# Side-chain swaps in a minibinder against a Neisseria bacilliformis periplasmic protein

Target, a periplasmic protein from Neisseria bacilliformis: MNKKTALLTALVLAASVHAAQAKDIKIQENSAGLPAPLTQNLANTAVSMGVQEPLTIKKSGEGVSISGSNATRCNIKLNDGKIAGVSCK

Starting binder, 82 residues: SKEDERKIEEVVKIIKESLKETGDIDYQTFFEVILRAKDMKPKQLKKLKKKIEKKFPEDNPDIKIVLEAIKQLIERKEKAAQ

Predicted complex (target, then binder):
């Protein structure tokens, strides 16, 4: 079984490369001041949780508040490199 | 289905490898879990949640965050089906 390259590569690529291939999310307002890659991933998380584009992203304490065109809103807490809380309702 | 169960096992493996390599779940791993979970049906997500609870320490704060996110995803999908 020298197919380790295909299997391991697919797993590593899925963890690394696929995470980097986030969709372009319409953001009408972004005042959080976070790096662009993190902002896109947070936006994708909020959309996955039901927030509809276009998004408004604001700084909220130790994290961000993300809202859009529907009633669903997400508050996501950040702690230097990790997600510290997710509340979408 | 067998494909649905494979997707669940892939998520469990990603979490397992992150904890083995670094002892925690960073942004990248968390976002990968959500990316894979977002298209699962509520029954699949409930199975995923149970497997994570069984395989990983429930007092690990990173695991708690993942489980809470999955719980909220289940709740959203069940509301949308009504």
């Amino acid at each position: 079984m020298n197919k380790k390259t295909a299997l391991l590569t697919a797993l590593v690529l899925a963890a690394s490369v696929h995470a980097a291939q986030a969709k372009d999310i319409k953001i009408q307002e972004n005042s959080a001041g976070l790096p662009a890659p993190l902002t896109q991933n947070l936006a994708n998380t909020a959309v996955s949780m039901g927030v509809q584009e276009p998004l408004t992203i604001k700084k909220s304490g130790e994290g961000v508040s993300i809202s859009g065109s529907n009633a669903t809103r997400c508050n996501i807490k950040l702690n230097d490199g990790k997600i510290a809380g997710v509340s979408c309702k | 289905s067998k494909e649905d169960e494979r997707k669940i096992e892939e998520v469990v493996k990603i979490i397992k490898e992150s904890l083995k390599e670094t002892g925690d779940i960073d942004y990248q791993t968390f976002f990968e879990v959500i990316l894979r979970a977002k298209d699962m049906k509520p029954k699949q997500l409930k199975k995923l949640k149970k497997k994570i609870e069984k395989k990983f320490p429930e007092d690990n704060p990173d695991i708690k965050i993942v489980l809470e996110a999955i719980k909220q995803l289940i709740e959203r999908k069940e509301k949308a089906a009504q």

The site spans a target helix, including L38, N41, S48 and M49, and a stretch of strand from K82 to C88. The binder meets it with helices 2 and 4 and the loop before helix 2. All structures and binding effects here are computed predictions, not measurements.

Each mutant is compared with the parent sequence, meaning the best design so far. Every swap is in the binder.

## I14P, D24Q, Y27E and L73M

What do these swaps do to the strength of the complex?

Result: They are predicted to weaken it. Binder loop residue 24 loses its salt bridge to target K82. In helix 2, E27 hydrogen-bonds to target N41 but gives up the tyrosine's packing on target L38, L78 and G81 to I83. Binder M73 still rests on target M49, while P14, away from the interface, may strain helix 1. No single swap can be blamed.

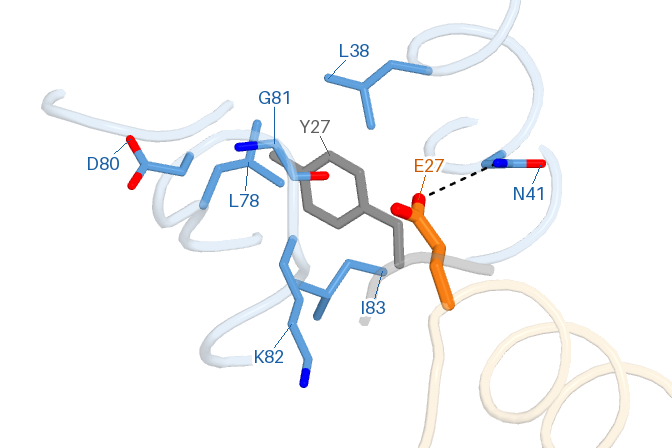
Y27E beside target L38, N41 and I83, with the old side chain gray, the new one orange and target residues blue. In every panel, a dashed line is a polar contact in that particular model; the discussion ignores those that don't recur across predictions.

## I25Y

If we swap in I25Y, does the binder hold onto the target any differently?

Result: Yes, it is predicted to lose some hold. The loop isoleucine only grazes target K82, and tyrosine finds no steady partner. Binder Q72 gains packing on target M49, so the contacts do not readily explain the decline.

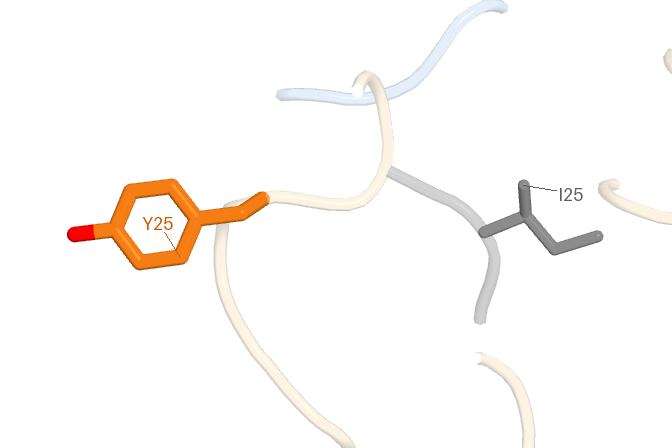
I25Y, with the old binder laid onto the new pose and no target residue near enough to draw.

## Q72E

Does Q72E damage the interface?

Result: Yes, predicted binding suffers. Binder Q72, in helix 4, hydrogen-bonds to the backbone of target V86 and C88 and lies against S87. Glutamate trades all this for packing on target M49. A glutamine amide can both donate and accept hydrogen bonds, whereas a carboxylate only accepts, which probably suits this strand less well.

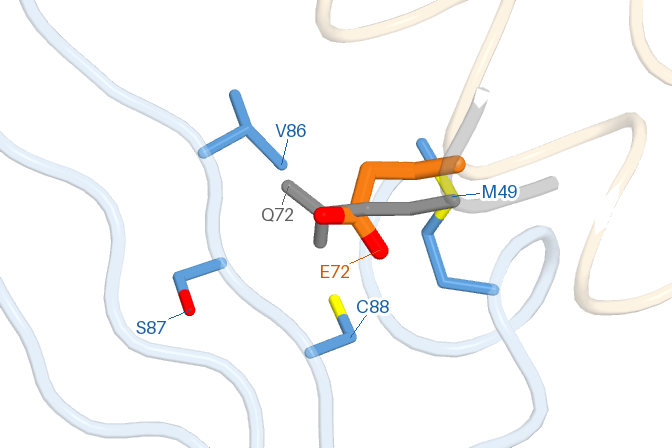
Q72E with target M49, V86, S87 and C88.

## E17A, D24E, F30L and A69I

Is this mutant worth synthesizing for tighter binding?

Result: No, it is predicted to bind far worse. In helix 2, binder F30 packs on target I83 and V86, whereas leucine hardly reaches I83. In helix 4, the bulkier I69 presses on target M49 and V86, and the pose shifts. Binder E24 keeps the salt bridge to target K82, and position 17 has no steady contact. Reshaping the hydrophobic center may be the cost, but no swap is isolated.

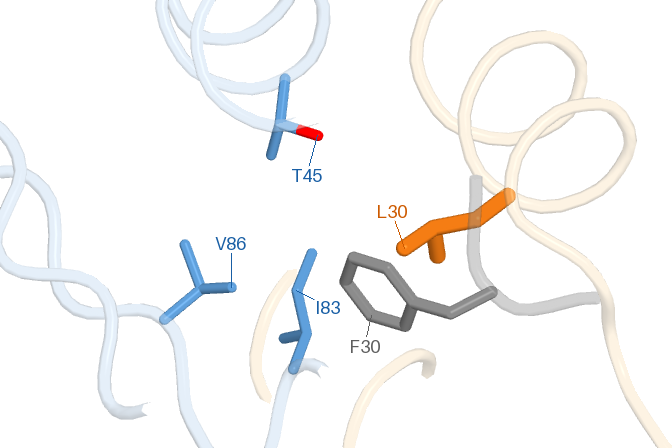
F30L with target T45, I83 and V86.

## I65V

How does I65V affect affinity for the target?

Result: Predicted affinity increases. In helix 4, isoleucine packs on target I83 and A84, while valine packs on A84 and G85. With one carbon fewer, valine may sit more comfortably against these small strand residues. This mutant becomes the parent sequence.

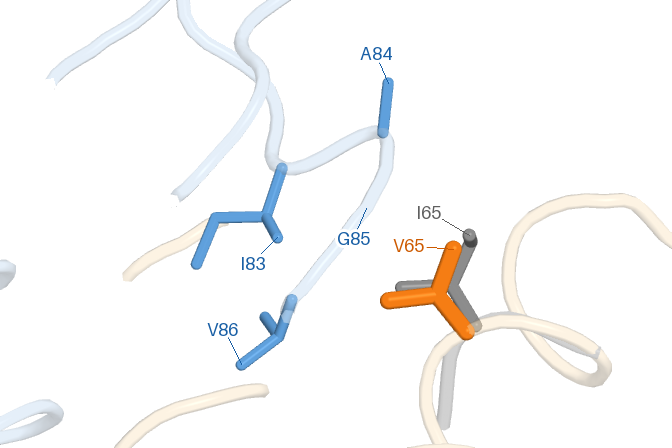
I65V with target I83, A84, G85 and V86.

## I34M

What does I34M do to the strength of the complex?

Result: It weakens the modelled complex greatly. Binder I34, in helix 2, packs on target S48 and M49, which methionine only brushes. Binder Y27 also loses a hydrogen bond from its backbone to target N41. A compact, branched side chain seems to fill this spot better than a flexible one.

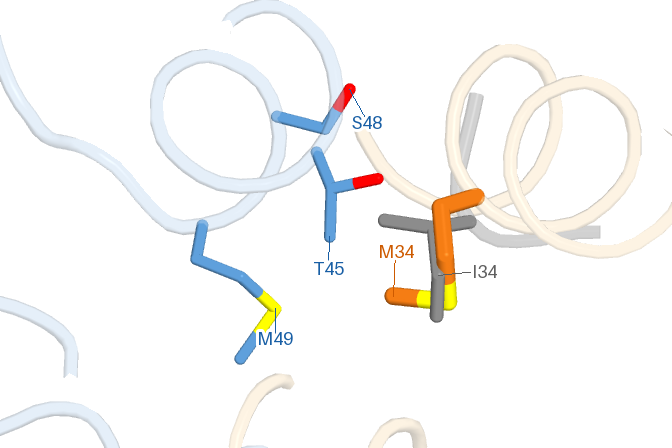
I34M with target T45, S48 and M49.

## A81L

With A81L, does the binder hold on any differently?

Result: Not really; the predicted hold is about the same. Neither side chain steadily meets the target from this end of helix 4. Binder Y27 trades target N41 for L78 and G81, and binder F30 leaves target T45, with no clear net effect. The swap is not kept.

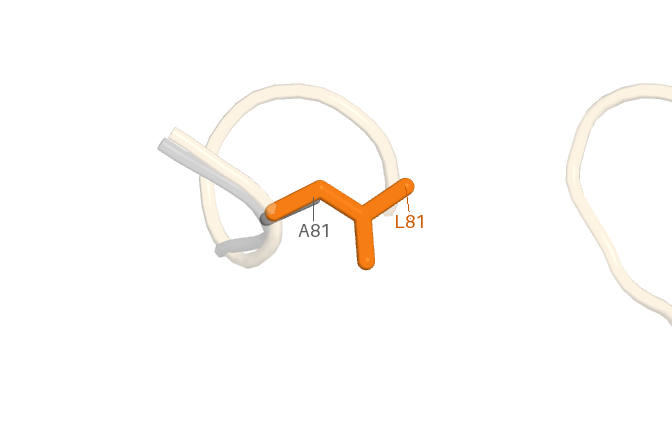
A81L, with the old binder laid onto the new pose and no target residue within drawing range.

## K38S

Can you tell whether K38S damages the interface?

Result: Predicted binding holds about level. In helix 2, binder K38 packs on target S48, and the shorter serine makes only a glancing contact, so this packing appears dispensable. Binder Y27 and F30 rearrange as they do with A81L. The parent sequence keeps its lysine.

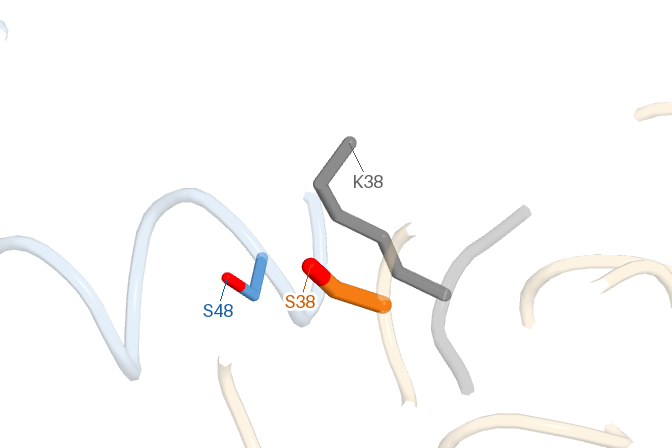
K38S with target S48.

## D62L

Is D62L worth making if the goal is tighter binding?

Result: No, predicted binding is much worse. Binder D62, in helix 4, forms a salt bridge with target K82. Leucine has no charge to offer and makes no steady contact. The lysine apparently needs this acid even with binder D24 available.

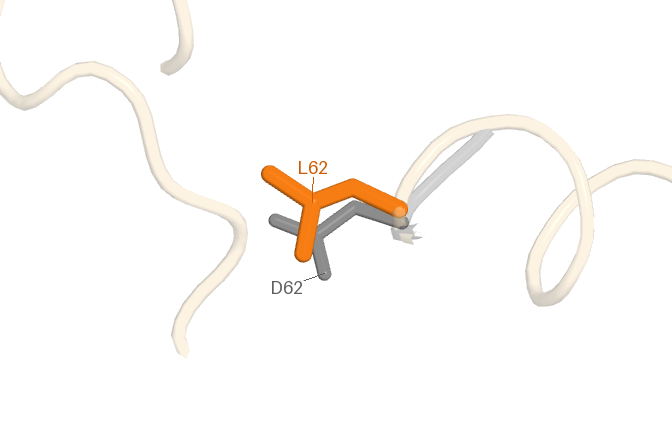
D62L, with the old binder laid onto the new pose and no target residue near enough to show.

## Y27R

What is the effect of Y27R on affinity?

Result: Predicted affinity falls sharply. Binder Y27 packs on target L38, N41 and I83. Arginine keeps L38 and hydrogen-bonds to the backbone of target G81, but loses the others. Binder F30 also leaves target T45, and binder I34 leaves target S48 and M49. A flexible, charged chain is probably a poor substitute for a broad ring on this largely nonpolar patch.

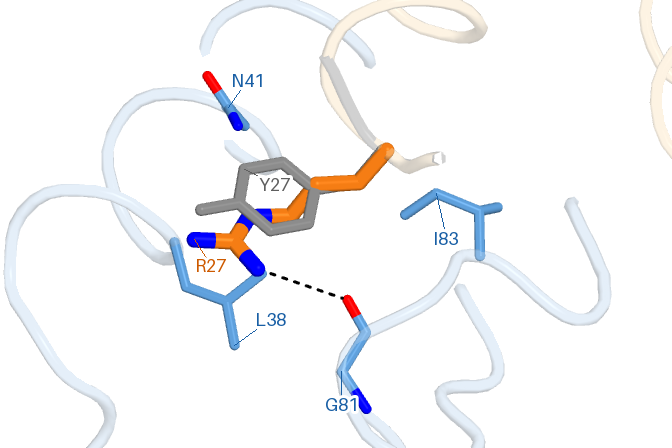
Y27R with target L38, N41, G81 and I83, the old binder laid onto the new pose.

## Q72E alongside V65

What does Q72E do to the complex now that the parent sequence carries V65?

Result: It is again predicted to weaken it. This time glutamate packs on target M49 and S87 and keeps a hydrogen bond to the C88 backbone, but the bond to V86 is lost. Both results fit the idea that the strand prefers an amide.

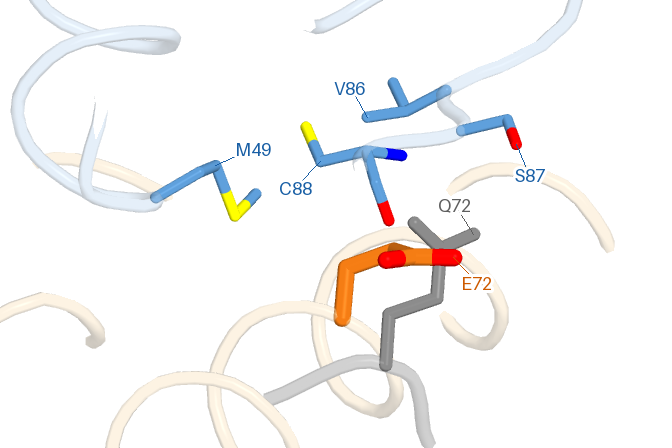
Q72E in the V65 background, with target M49, V86, S87 and C88.

## Y27H, F31Y, L35Q and Q72A

If we make these swaps together, does the binder's hold change?

Result: Yes, it is predicted to lose much of its hold. Binder H27 retains packing on target L38 and I83, adds P37 and hydrogen-bonds to N41. Along helix 2, position 31 moves from target N44 and T45 to N41 and N44, while Q35 skims N44 and S48. Binder A72 cannot make glutamine's strand hydrogen bonds, and binder F30 loses target T45 and V86. These losses are plausible causes, though the swaps cannot be separated.

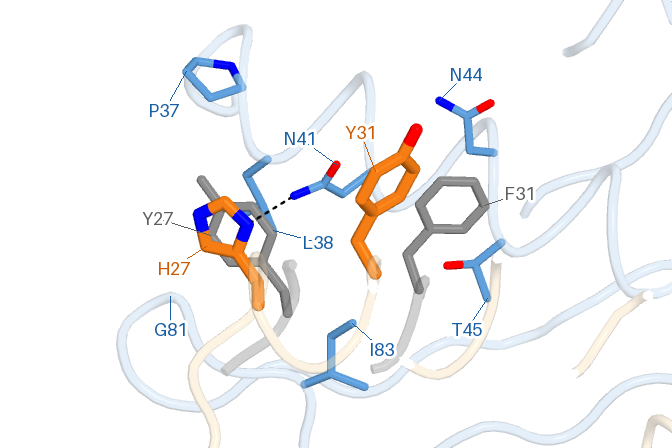
Y27H and F31Y with target P37, L38, N41, N44, T45 and I83.

## D24Y, I25T, Q72K and L73F

Do these swaps damage the interface?

Result: Yes, predicted binding suffers badly. The mutant cannot be placed on the target with confidence, so its contacts are unknown. The swaps alter the loop facing target K82, removing its acid at 24, replace the amide that bonds to target V86 and C88, and enlarge the residue on target M49. Any of these could contribute.

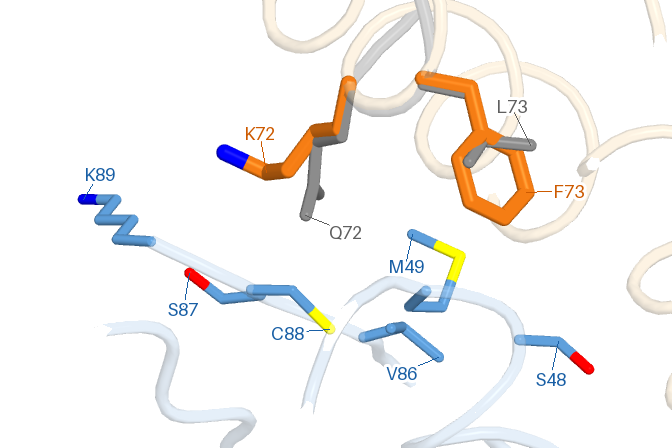
Q72K and L73F laid onto the earlier design's pose, with target S48, M49 and V86 to K89.

## D24E

Is D24E worth synthesizing for tighter binding?

Result: Yes, it is predicted to bind better. Both acids pack on target K82 and form a salt bridge with it. Glutamate's extra methylene may allow better geometry from the loop, although the contacts show no difference. Its earlier appearance in a poor mutant shows how companion swaps can hide a benefit. The parent sequence now carries E24 and V65.

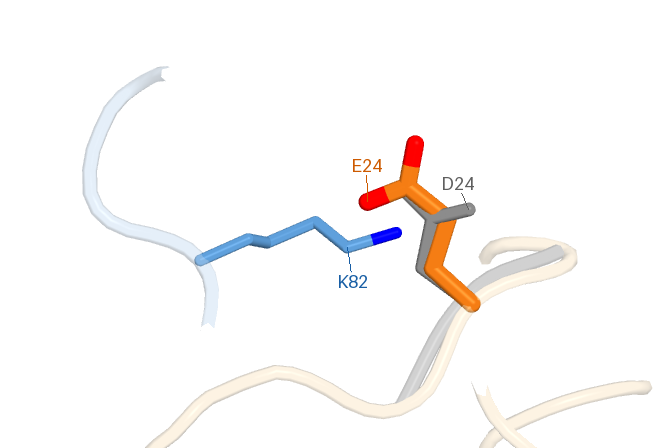
D24E with target K82, the old binder laid onto the new pose.

## K13L, E24D, A69P and L73V

How do these swaps affect affinity?

Result: Predicted affinity decreases. Binder L13, in helix 1, picks up target L11, outside the main site. Binder D24 still pairs with target K82, and binder P69 and V73 still pack on target M49, but binder I34 loses target S48. Returning to aspartate undoes a favorable swap, and proline may distort helix 4. Their shares of the loss are unknown.

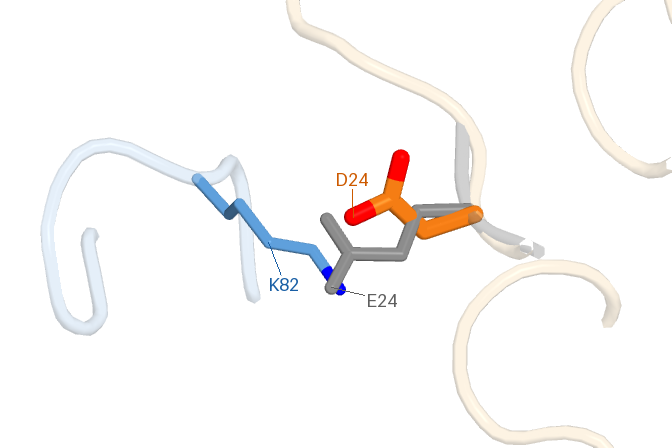
E24D with target K82, the old binder laid onto the new pose.

## K55E

What does K55E do to the strength of the complex?

Result: Nothing notable is predicted. This helix 3 position has no steady target contact with either charge. Binder R76 stops packing on target T72 at no evident cost, and the swap is left out.

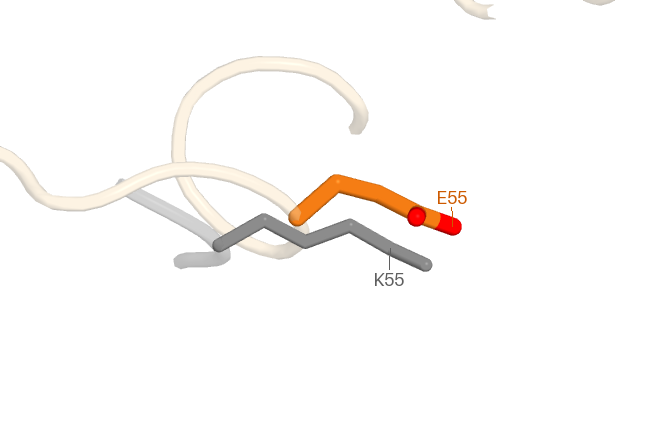
K55E, with no target residue close enough to draw.

## K13R, F31A, E68S and R76K

With these swaps, does the binder hold onto the target any differently?

Result: Yes, it is predicted to hold on better. In helix 2, A31 packs on target N41, where phenylalanine lay on N44 and T45. In helix 4, K76 keeps the hydrogen bond to target T72 without arginine's packing, and position 68 still just grazes target V86. Position 13 has no steady contact. Binder Y27 gains target P37 but loses its hydrogen bond to N41, while binder Q72 trades packing on target S87 for M49. Less bulk at 31 may help the helices settle together, but no swap can claim the gain alone. All four are carried forward.

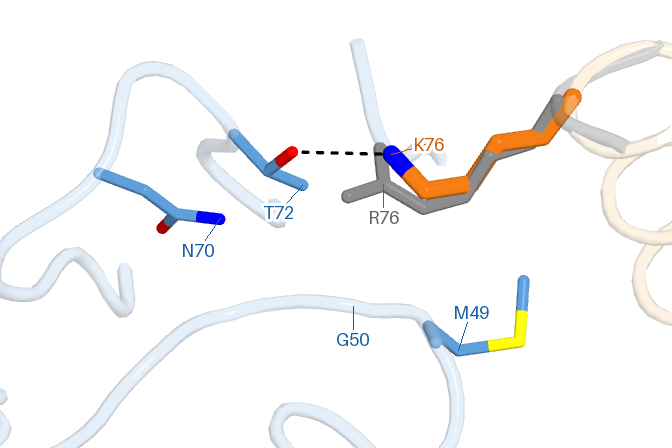
R76K with target M49, G50, N70 and T72.

## The final design

The best design carries K13R, D24E, F31A, I65V, E68S and R76K. It is predicted to bind far better than the start, with a confidently modelled interface.

Final binder: SKEDERKIEEVVRIIKESLKETGEIDYQTFAEVILRAKDMKPKQLKKLKKKIEKKFPEDNPDIKVVLSAIKQLIEKKEKAAQ

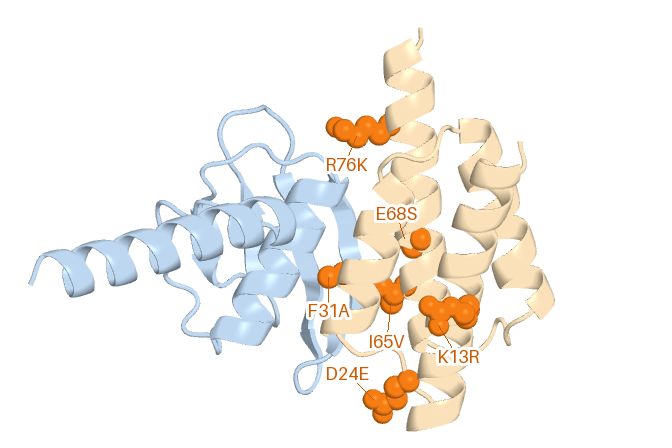
The whole final complex, with the target pale blue, the binder pale orange and side chains that differ from the start as orange spheres.

## What this target wants from a binder

The predictions favor two acids around target K82: aspartate at binder position 62 and, preferably, glutamate at 24. Along helix 2 they favor tyrosine at 27 against target L38 and I83, and a branched isoleucine at 34 against target S48 and M49. Binder F30 covers target T45, I83 and V86, though it is never changed alone, and a large ring at 31 appears unnecessary.

In helix 4, they favor a compact valine at 65 over target A84 and G85, and glutamine at 72 to bond with the backbone of target V86 and C88. The best design also has A69 and L73 on target M49 and K76 reaching target T72.

The modelled outcomes argue against charge at binder positions 27 and 72, methionine at 34, tyrosine at 25 and removing the acid at 62. Helical prolines appear only in poorer combined mutants, so they remain suspects. The swaps tried at 38, 55 and 81 make little predicted difference.